# A nanobody against a peptidoglycan binding-like domain

The target is a peptidoglycan binding-like domain-containing protein from Candidatus Nealsonbacteria bacterium: MTIEELKVKIAEISAFIAQLKAQIAQLLEKEVTEEIPANYRFTINLEYGQTNDDVRYLQIFLKAQGQEIYPEGIVSGWFGPLTKKAVIHFQEKYAQDILVPWELTAGTGFVGQTTRDKINEILGN

The starting binder is a 114-residue nanobody: QVQLVESGGGLVQAEGSLRLSCLVSGDISDEYLLGWYRQAPGKQREFVARIYNDIKIKYADSVRGRFTISKDNSKKTLYLQMGSLQPEDTAVYYCRLKQGNIYWGQGTQVTVSS

Predicted starting complex, target first:
């Protein structure tokens, strides 16, 4: 491989890196500016492993509940371990309304009917 | 709509074992509480064990370590494996489902002889 061929490859790699950095910046800007739609209701069960807009709205909601609920505050749309932990904190804060109807004493991380009902109540929807 | 049918009860000697089954017929919700209760003669029905979905299990203190609750979702069947049985475990055992409404089975008799 000649010096000129190496220079061409370096330029190609550098351009690709710049393109990826631009894509990352766009995704980060979009994530920061998004909000929960004004009339949105949580109507489906949400749980660990899901990736979708409903999970993203859940993360926005949990972040708004404060650092005792969701200190990491990541809004990714992926229901991962940190989202699960935040749901557990939320469920335990509102245990009387969320957990007691299911005869539970500890949070589950499963966003079922009583969890959705409490979230929707707080949102006013 | 939903029916619960228990089976597997019977007469067993102290320190013996039994496995109870509860067949759930009908539509099970995607959020539910499923469990076992028992009633000895002259006593109130008491909690034994329960499962919330596939997530949380709880046992009564009197059976913890001796009884194991489990389920097979493909067979729509709840189980109670009872070990180290004692005469005080003698009771009618009932399956219970909560998913909005509460459903009970007819019960199965367990008798532990000394």

The site consists mostly of target loops around Trp102, Glu103, Leu104 and Phe110, where a negative charge sits among hydrophobic side chains. All three of the binder's recognition loops, CDR1 to CDR3, reach it. Numbering runs sequentially along each chain and follows no antibody scheme.

Every structure and binding outcome here is computed rather than measured. Each candidate is built from and compared with the best design so far, called the reference.

## Candidate 1

The swaps are glutamate 31 to aspartate and isoleucine 55 to valine, and the predicted direction of binding is downward. In CDR1, Glu31 hydrogen-bonds to target Trp102 and lies against target Phe110. The shorter aspartate loses both interactions, though it gains a hydrogen bond to target Asn45. Val55 in CDR2 keeps isoleucine's partners, so lost reach at 31 seems the likelier cause.

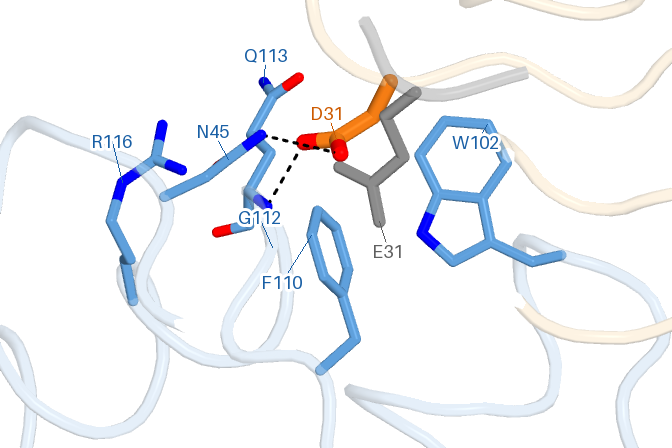
Glutamate 31 to aspartate near target Asn45, Trp102 and Phe110, with the old side chain gray, the new one orange and target residues blue. Each close-up shows one of several predicted models, with close polar atoms joined by dashes; the discussion ignores those that don't recur across predictions.

## Candidate 2

After asparagine 53 to arginine and isoleucine 55 to leucine, both in CDR2, the binder shows a predicted gain in affinity and becomes the reference. Asn53 only grazes target Phe110, whereas the long, positive arginine rests on that ring and forms a salt bridge with target Glu47. Leu55 keeps target Phe110 but gives up Thr108. The charge pair plausibly supplies the gain, although neither swap is tested alone.

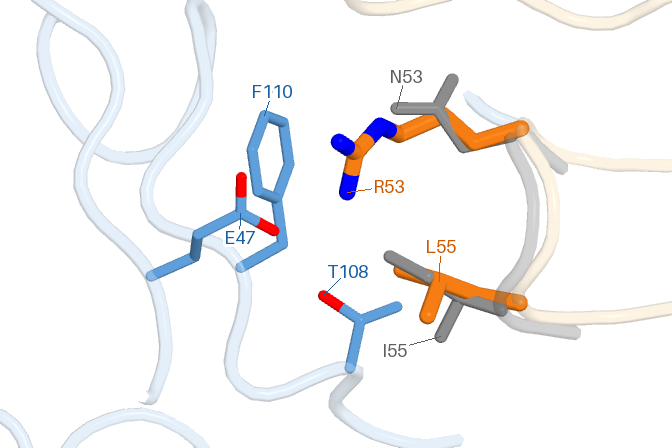
Asparagine 53 to arginine and isoleucine 55 to leucine, with target Glu47, Thr108 and Phe110.

## Candidate 3

Following leucine 33 to valine and tyrosine 52 to proline, predicted affinity decreases sharply. In the reference, Leu33 of CDR1 and Tyr52 of CDR2 both press against target Trp102. The variant cannot be placed reliably, so its contacts are unknown. Valine's shorter reach and proline's lack of an aromatic ring could each leave that tryptophan poorly covered.

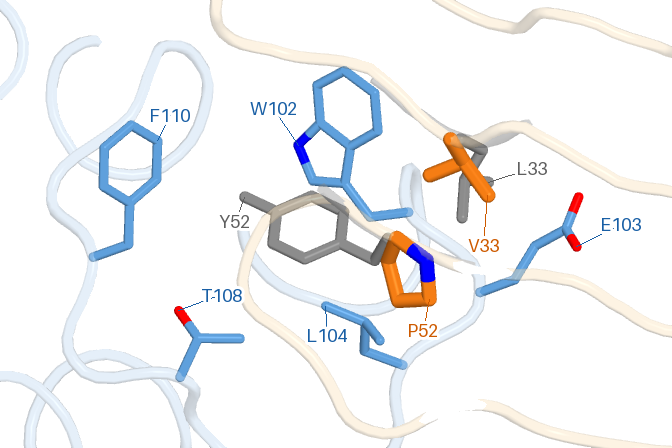
Leucine 33 to valine and tyrosine 52 to proline, laid onto the earlier pose near target Trp102 and Leu104.

## Candidate 4

The variant with glutamate 31 to valine and tyrosine 52 to histidine is predicted to bind far less tightly than the reference. No dependable complex emerges. Valine cannot replace glutamate's hydrogen bond to target Trp102, and histidine would offer target Leu104 a smaller, more polar ring. Either change may be responsible.

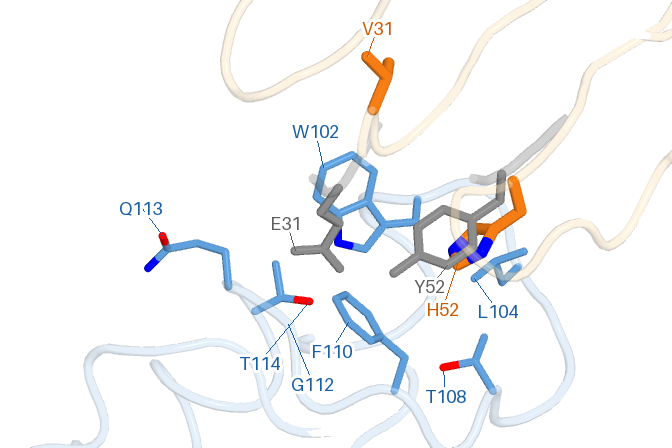
Glutamate 31 to valine and tyrosine 52 to histidine, laid onto the earlier pose near target Trp102 and Phe110.

## Candidate 5

Under tyrosine 32 to tryptophan, lysine 56 to glutamine and isoleucine 57 to threonine, computed affinity goes down steeply. Of the old residues, only Lys56 in CDR2 is well engaged, lying along target Leu104 and Thr108. Tyr32 skims target Trp102, and Ile57 has no lasting partner. The variant's placement is uncertain, and these contacts do not identify the cause.

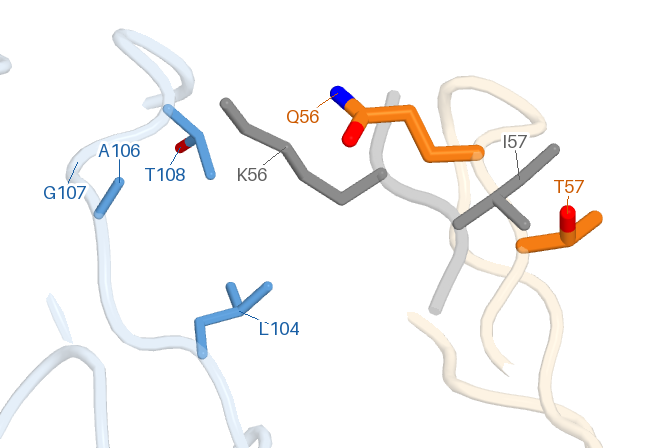
Lysine 56 to glutamine and isoleucine 57 to threonine, beside target Leu104 and Thr108.

## Candidate 6

For tyrosine 52 to histidine and leucine 55 to glutamate, the predicted direction of binding is strongly downward. Both original side chains cover hydrophobic target surface, Tyr52 at Trp102 and Leu104, and Leu55 at Phe110. A polar ring and a carboxylate probably suit this patch poorly, though there is no trustworthy geometry to confirm it.

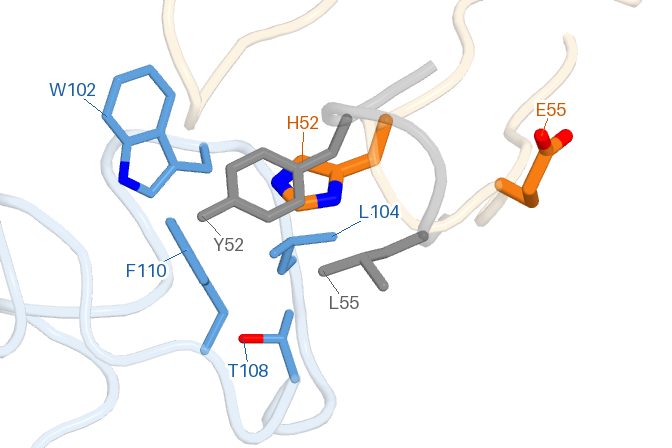
Tyrosine 52 to histidine and leucine 55 to glutamate, with target Trp102, Leu104 and Phe110.

## Candidate 7

After leucine 33 to lysine, arginine 53 to tyrosine and glutamine 99 to methionine, the binder shows a large predicted loss in affinity. Its position on the target is unresolved. Lysine brings charge to a nonpolar contact with target Trp102, and tyrosine cannot keep the salt bridge to target Glu47. Gln99 in CDR3 only brushes target Trp102, but its replacement may also matter.

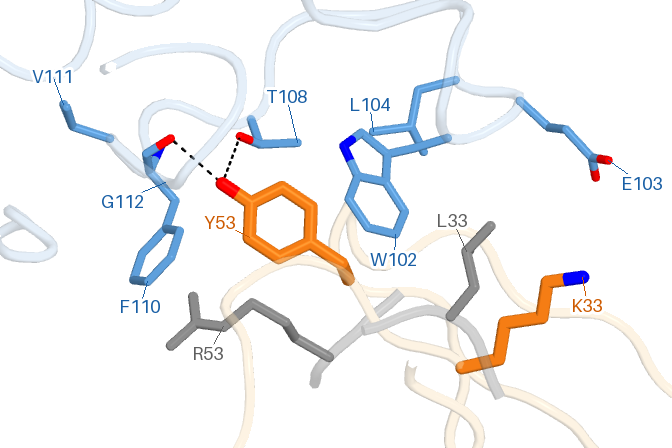
Leucine 33 to lysine and arginine 53 to tyrosine, with target Trp102, Glu103 and Phe110.

## Candidate 8

Following lysine 56 to glutamine and glycine 100 to asparagine, predicted affinity increases, and both swaps enter the reference. Gln56 keeps lysine's contact with target Leu104 and trades Thr108 for hydrogen bonds to the target backbone at Ala106 and Gly107. An amide both donates and accepts hydrogen bonds, which may suit this loop. Binder Tyr52 also picks up target Phe110. Asn100 in CDR3 makes no persistent contact, so its share is unclear.

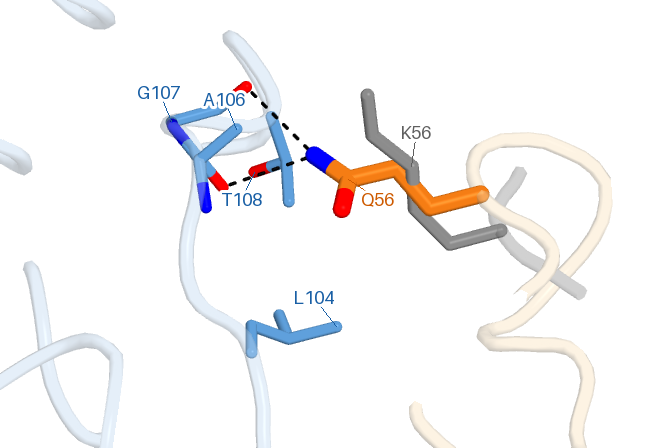
Lysine 56 to glutamine, beside target Leu104, Ala106, Gly107 and Thr108.

## Candidate 9

The variant with tyrosine 32 to phenylalanine, leucine 34 to methionine and asparagine 101 to glycine is predicted to bind more tightly, and it becomes the reference. The contacts do not explain why. Phe32 grazes target Trp102 as tyrosine does, while binder positions 34 in CDR1 and 101 in CDR3 remain unengaged. An effect on the binder's own loop shapes is possible.

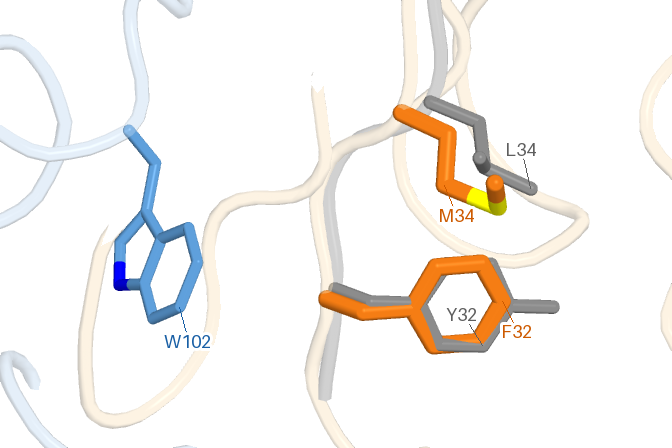
Tyrosine 32 to phenylalanine and leucine 34 to methionine, with target Trp102.

## Candidate 10

Under glutamate 31 to arginine and glutamine 99 to proline, modelled affinity goes far down. No convincing arrangement is found. Arginine reverses the charge and adds bulk where Glu31 fits against target Trp102, Phe110 and Gly112, while proline may distort CDR3. The two effects cannot be separated.

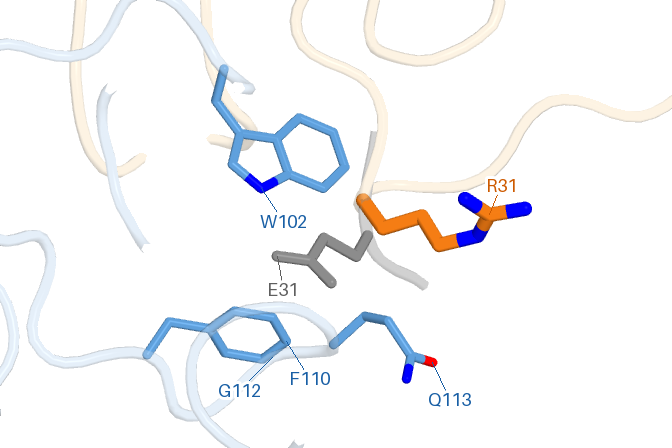
Glutamate 31 to arginine, with target Trp102, Phe110, Gly112 and Gln113.

## Candidate 11

With glutamate 31 to valine and lysine 98 to arginine, predicted binding moves sharply downward. The new contacts cannot be established. Valine again removes the carboxylate suited to hydrogen bonding with target Trp102 and the Gln113 backbone. Arginine preserves the charge of Lys98 in CDR3, but its broader tip may disturb the hydrogen bond to the backbone of target Pro101.

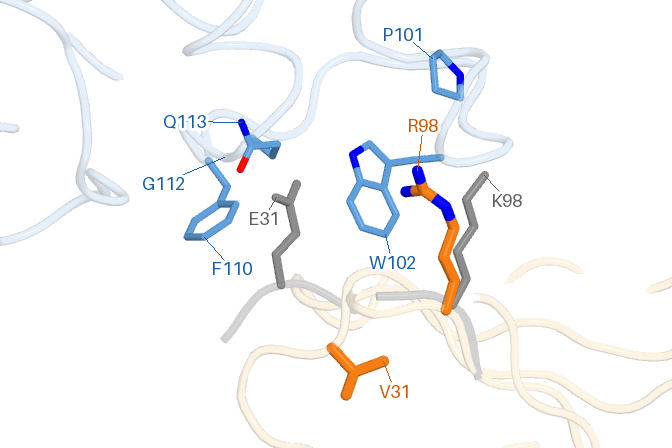
Glutamate 31 to valine and lysine 98 to arginine, laid onto the earlier pose near target Pro101 and Trp102.

## Candidate 12

After leucine 33 to lysine, tyrosine 52 to histidine and leucine 55 to tyrosine, the binder is expected to lose much affinity. Together, the original residues cover target Trp102, Leu104 and Phe110. Changing charge, polarity and bulk at once probably spoils that fit, and the variant has no well-defined placement.

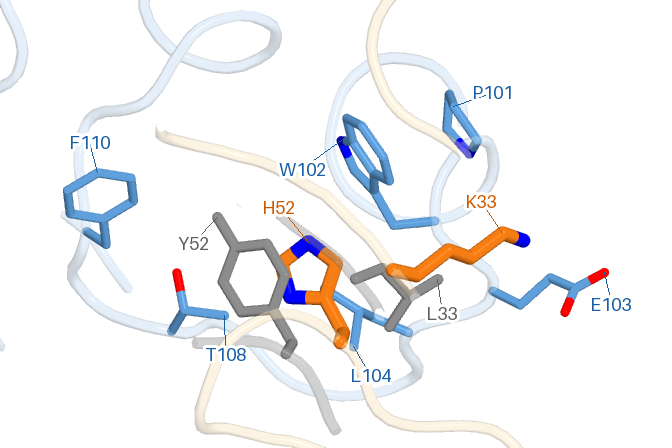
Leucine 33 to lysine and tyrosine 52 to histidine, with target Trp102, Leu104 and Phe110.

## Candidate 13

Following arginine 53 to asparagine and leucine 55 to isoleucine, computed affinity decreases. This undoes candidate 2 and removes the salt bridge to target Glu47. Ile55 regains target Thr108, and binder Asp30 no longer sits close to the like charge of Glu47. Neither change appears to compensate, which supports the value of the salt bridge.

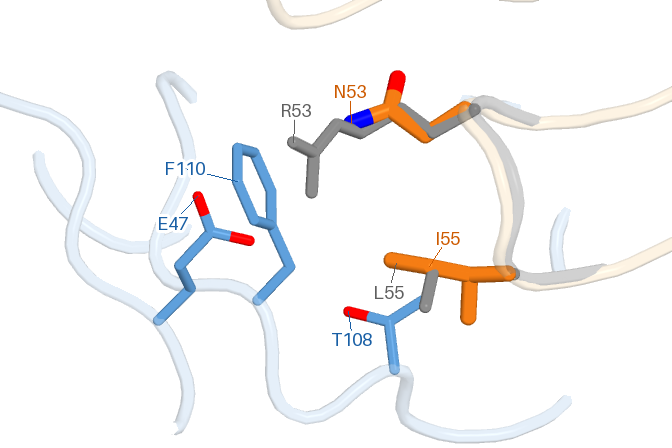
Arginine 53 to asparagine and leucine 55 to isoleucine, with target Glu47, Thr108 and Phe110.

## Candidate 14

The variant with glutamate 31 to threonine, phenylalanine 32 to valine and glutamine 56 to phenylalanine is predicted to bind much less tightly. Its geometry is uncertain. Threonine is probably too short to reproduce glutamate's hydrogen bonds, and a phenyl ring cannot make glutamine's bonds to target Ala106 and Gly107. Valine may also alter the shape of CDR1.

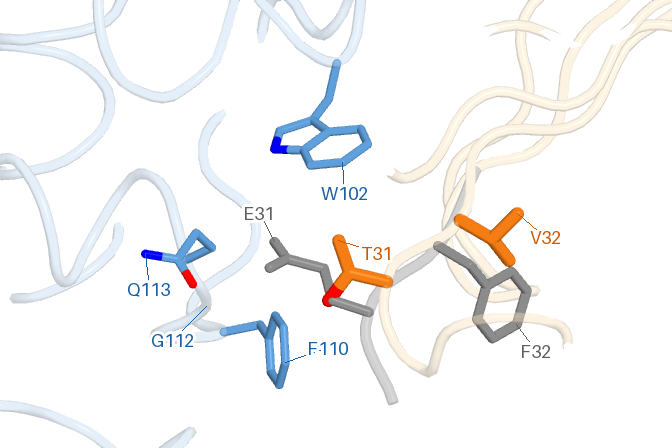
Glutamate 31 to threonine and phenylalanine 32 to valine, with target Trp102 and Gln113.

## Candidate 15

Under phenylalanine 32 to tyrosine, leucine 55 to isoleucine and isoleucine 102 to aspartate, predicted affinity goes down heavily. The contacts leave this unexplained: Tyr32 still skims target Trp102, Ile55 keeps target Phe110 and adds Thr108, and binder position 102 stays unengaged. Since Tyr32 and Ile55 both occur in the starting design, the new charge in CDR3 is a reasonable but unproven suspect.

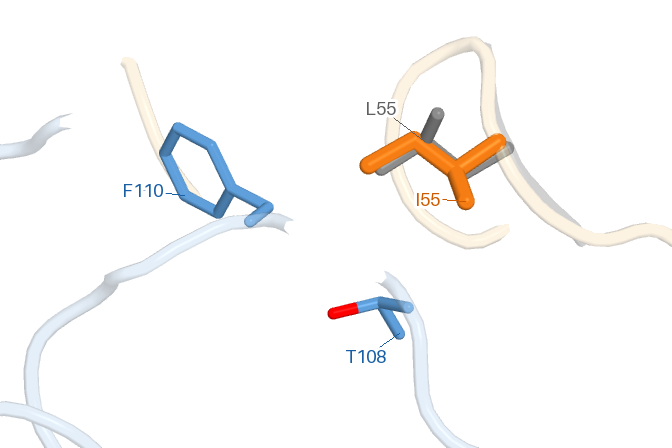
Leucine 55 to isoleucine, beside target Thr108 and Phe110.

## Candidate 16

For leucine 33 to tyrosine and arginine 50 to lysine, the computed direction of binding is steeply downward. Tyr33 adds a hydrogen bond to target Glu103. Lys50 in CDR2 keeps arginine's bond to that residue's backbone but no longer lies against it. Elsewhere, binder Gln56 loses target Leu104, and binder Lys98 exchanges its bond to target Pro101 for contact with Trp102. The added hydrogen bond seems to be outweighed by a disturbed fit.

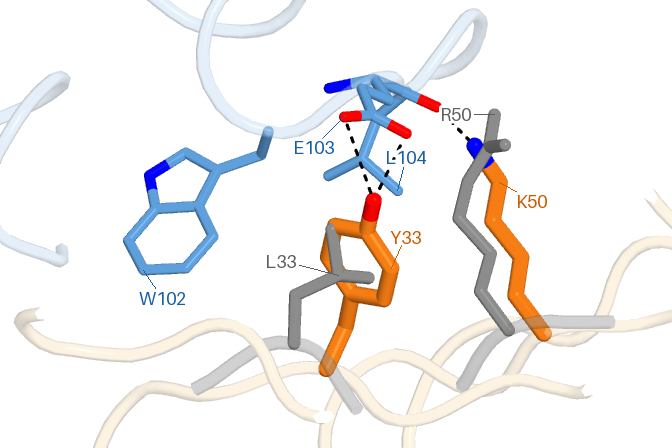
Leucine 33 to tyrosine and arginine 50 to lysine, with target Trp102, Glu103 and Leu104.

## Candidate 17

After glutamine 56 to lysine and lysine 58 to glutamate, both in CDR2, the binder shows a predicted loss in affinity. Lys56 keeps target Leu104 and the Gly107 bond and regains Thr108, but loses the bond to Ala106. Glu58 gains a hydrogen bond to target Thr105. The result is consistent with a preference for glutamine at 56, although the charge reversal at 58 could contribute.

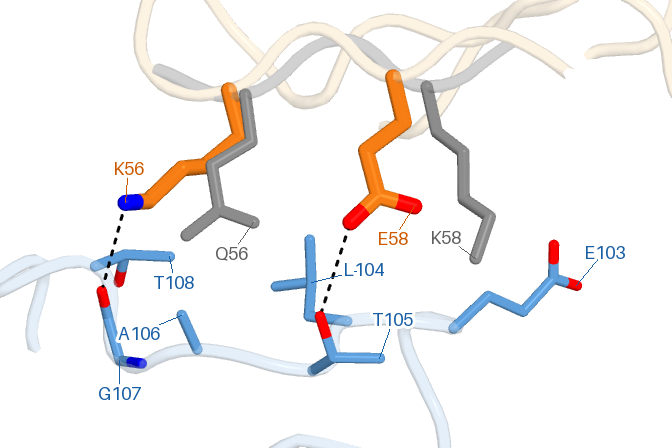
Glutamine 56 to lysine and lysine 58 to glutamate, with target Thr105, Ala106 and Gly107.

## Candidate 18

Following glutamine 56 to lysine and glutamine 99 to methionine, predicted affinity decreases greatly. No reliable complex is obtained. Losing the amide that bonds to target Ala106 may cost something, but other designs with Lys56 retain a defined interface. Suspicion therefore falls on Met99, also present in candidate 7, although Gln99's faint contact with target Trp102 offers no explanation.

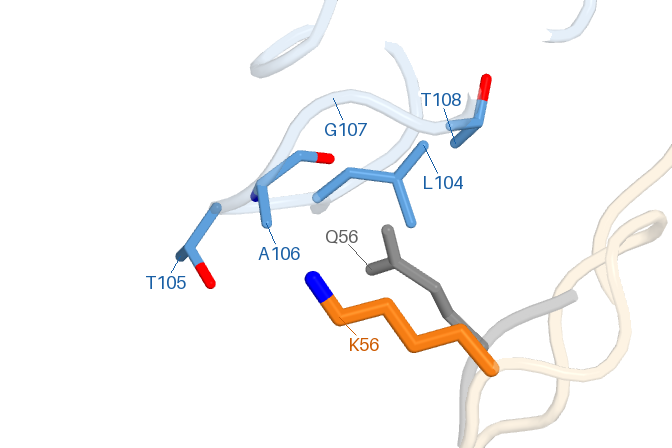
Glutamine 56 to lysine, laid onto the earlier pose near target Leu104, Ala106 and Gly107.

## What the predictions favor

The best design is candidate 9, which also carries the swaps of candidates 2 and 8. It has a confidently modelled interface and is predicted to bind far better than the starting nanobody.

Its sequence is: QVQLVESGGGLVQAEGSLRLSCLVSGDISDEFLMGWYRQAPGKQREFVARIYRDLQIKYADSVRGRFTISKDNSKKTLYLQMGSLQPEDTAVYYCRLKQNGIYWGQGTQVTVSS

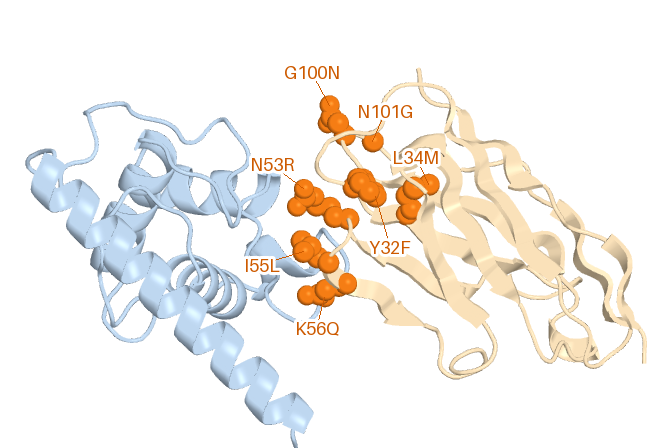
The whole final complex, with the target pale blue, the binder pale orange and side chains that differ from the start as orange spheres.

The predictions favor a binder that covers target Trp102, Leu104 and Phe110 with leucine at 33, tyrosine at 52 and leucine at 55. Around these, they favor polar side chains with enough reach. Glutamate at 31 bonds to target Trp102 and the Gln113 backbone, while arginines at 53 and 96 pair with target Glu47 and Glu103. Binder Arg50, Gln56 and Lys98 hold the target's loop backbone, and binder Asp30 bonds to target Asn45.

Candidates fare worse when they replace binder Glu31, Leu33 or Tyr52, or put charge on the hydrophobic patch, though each such swap comes with others. Binder positions with little target contact also deserve care: the predictions favor Phe32, Met34 and Gly101 as a group, along with keeping Gln99 and Ile102.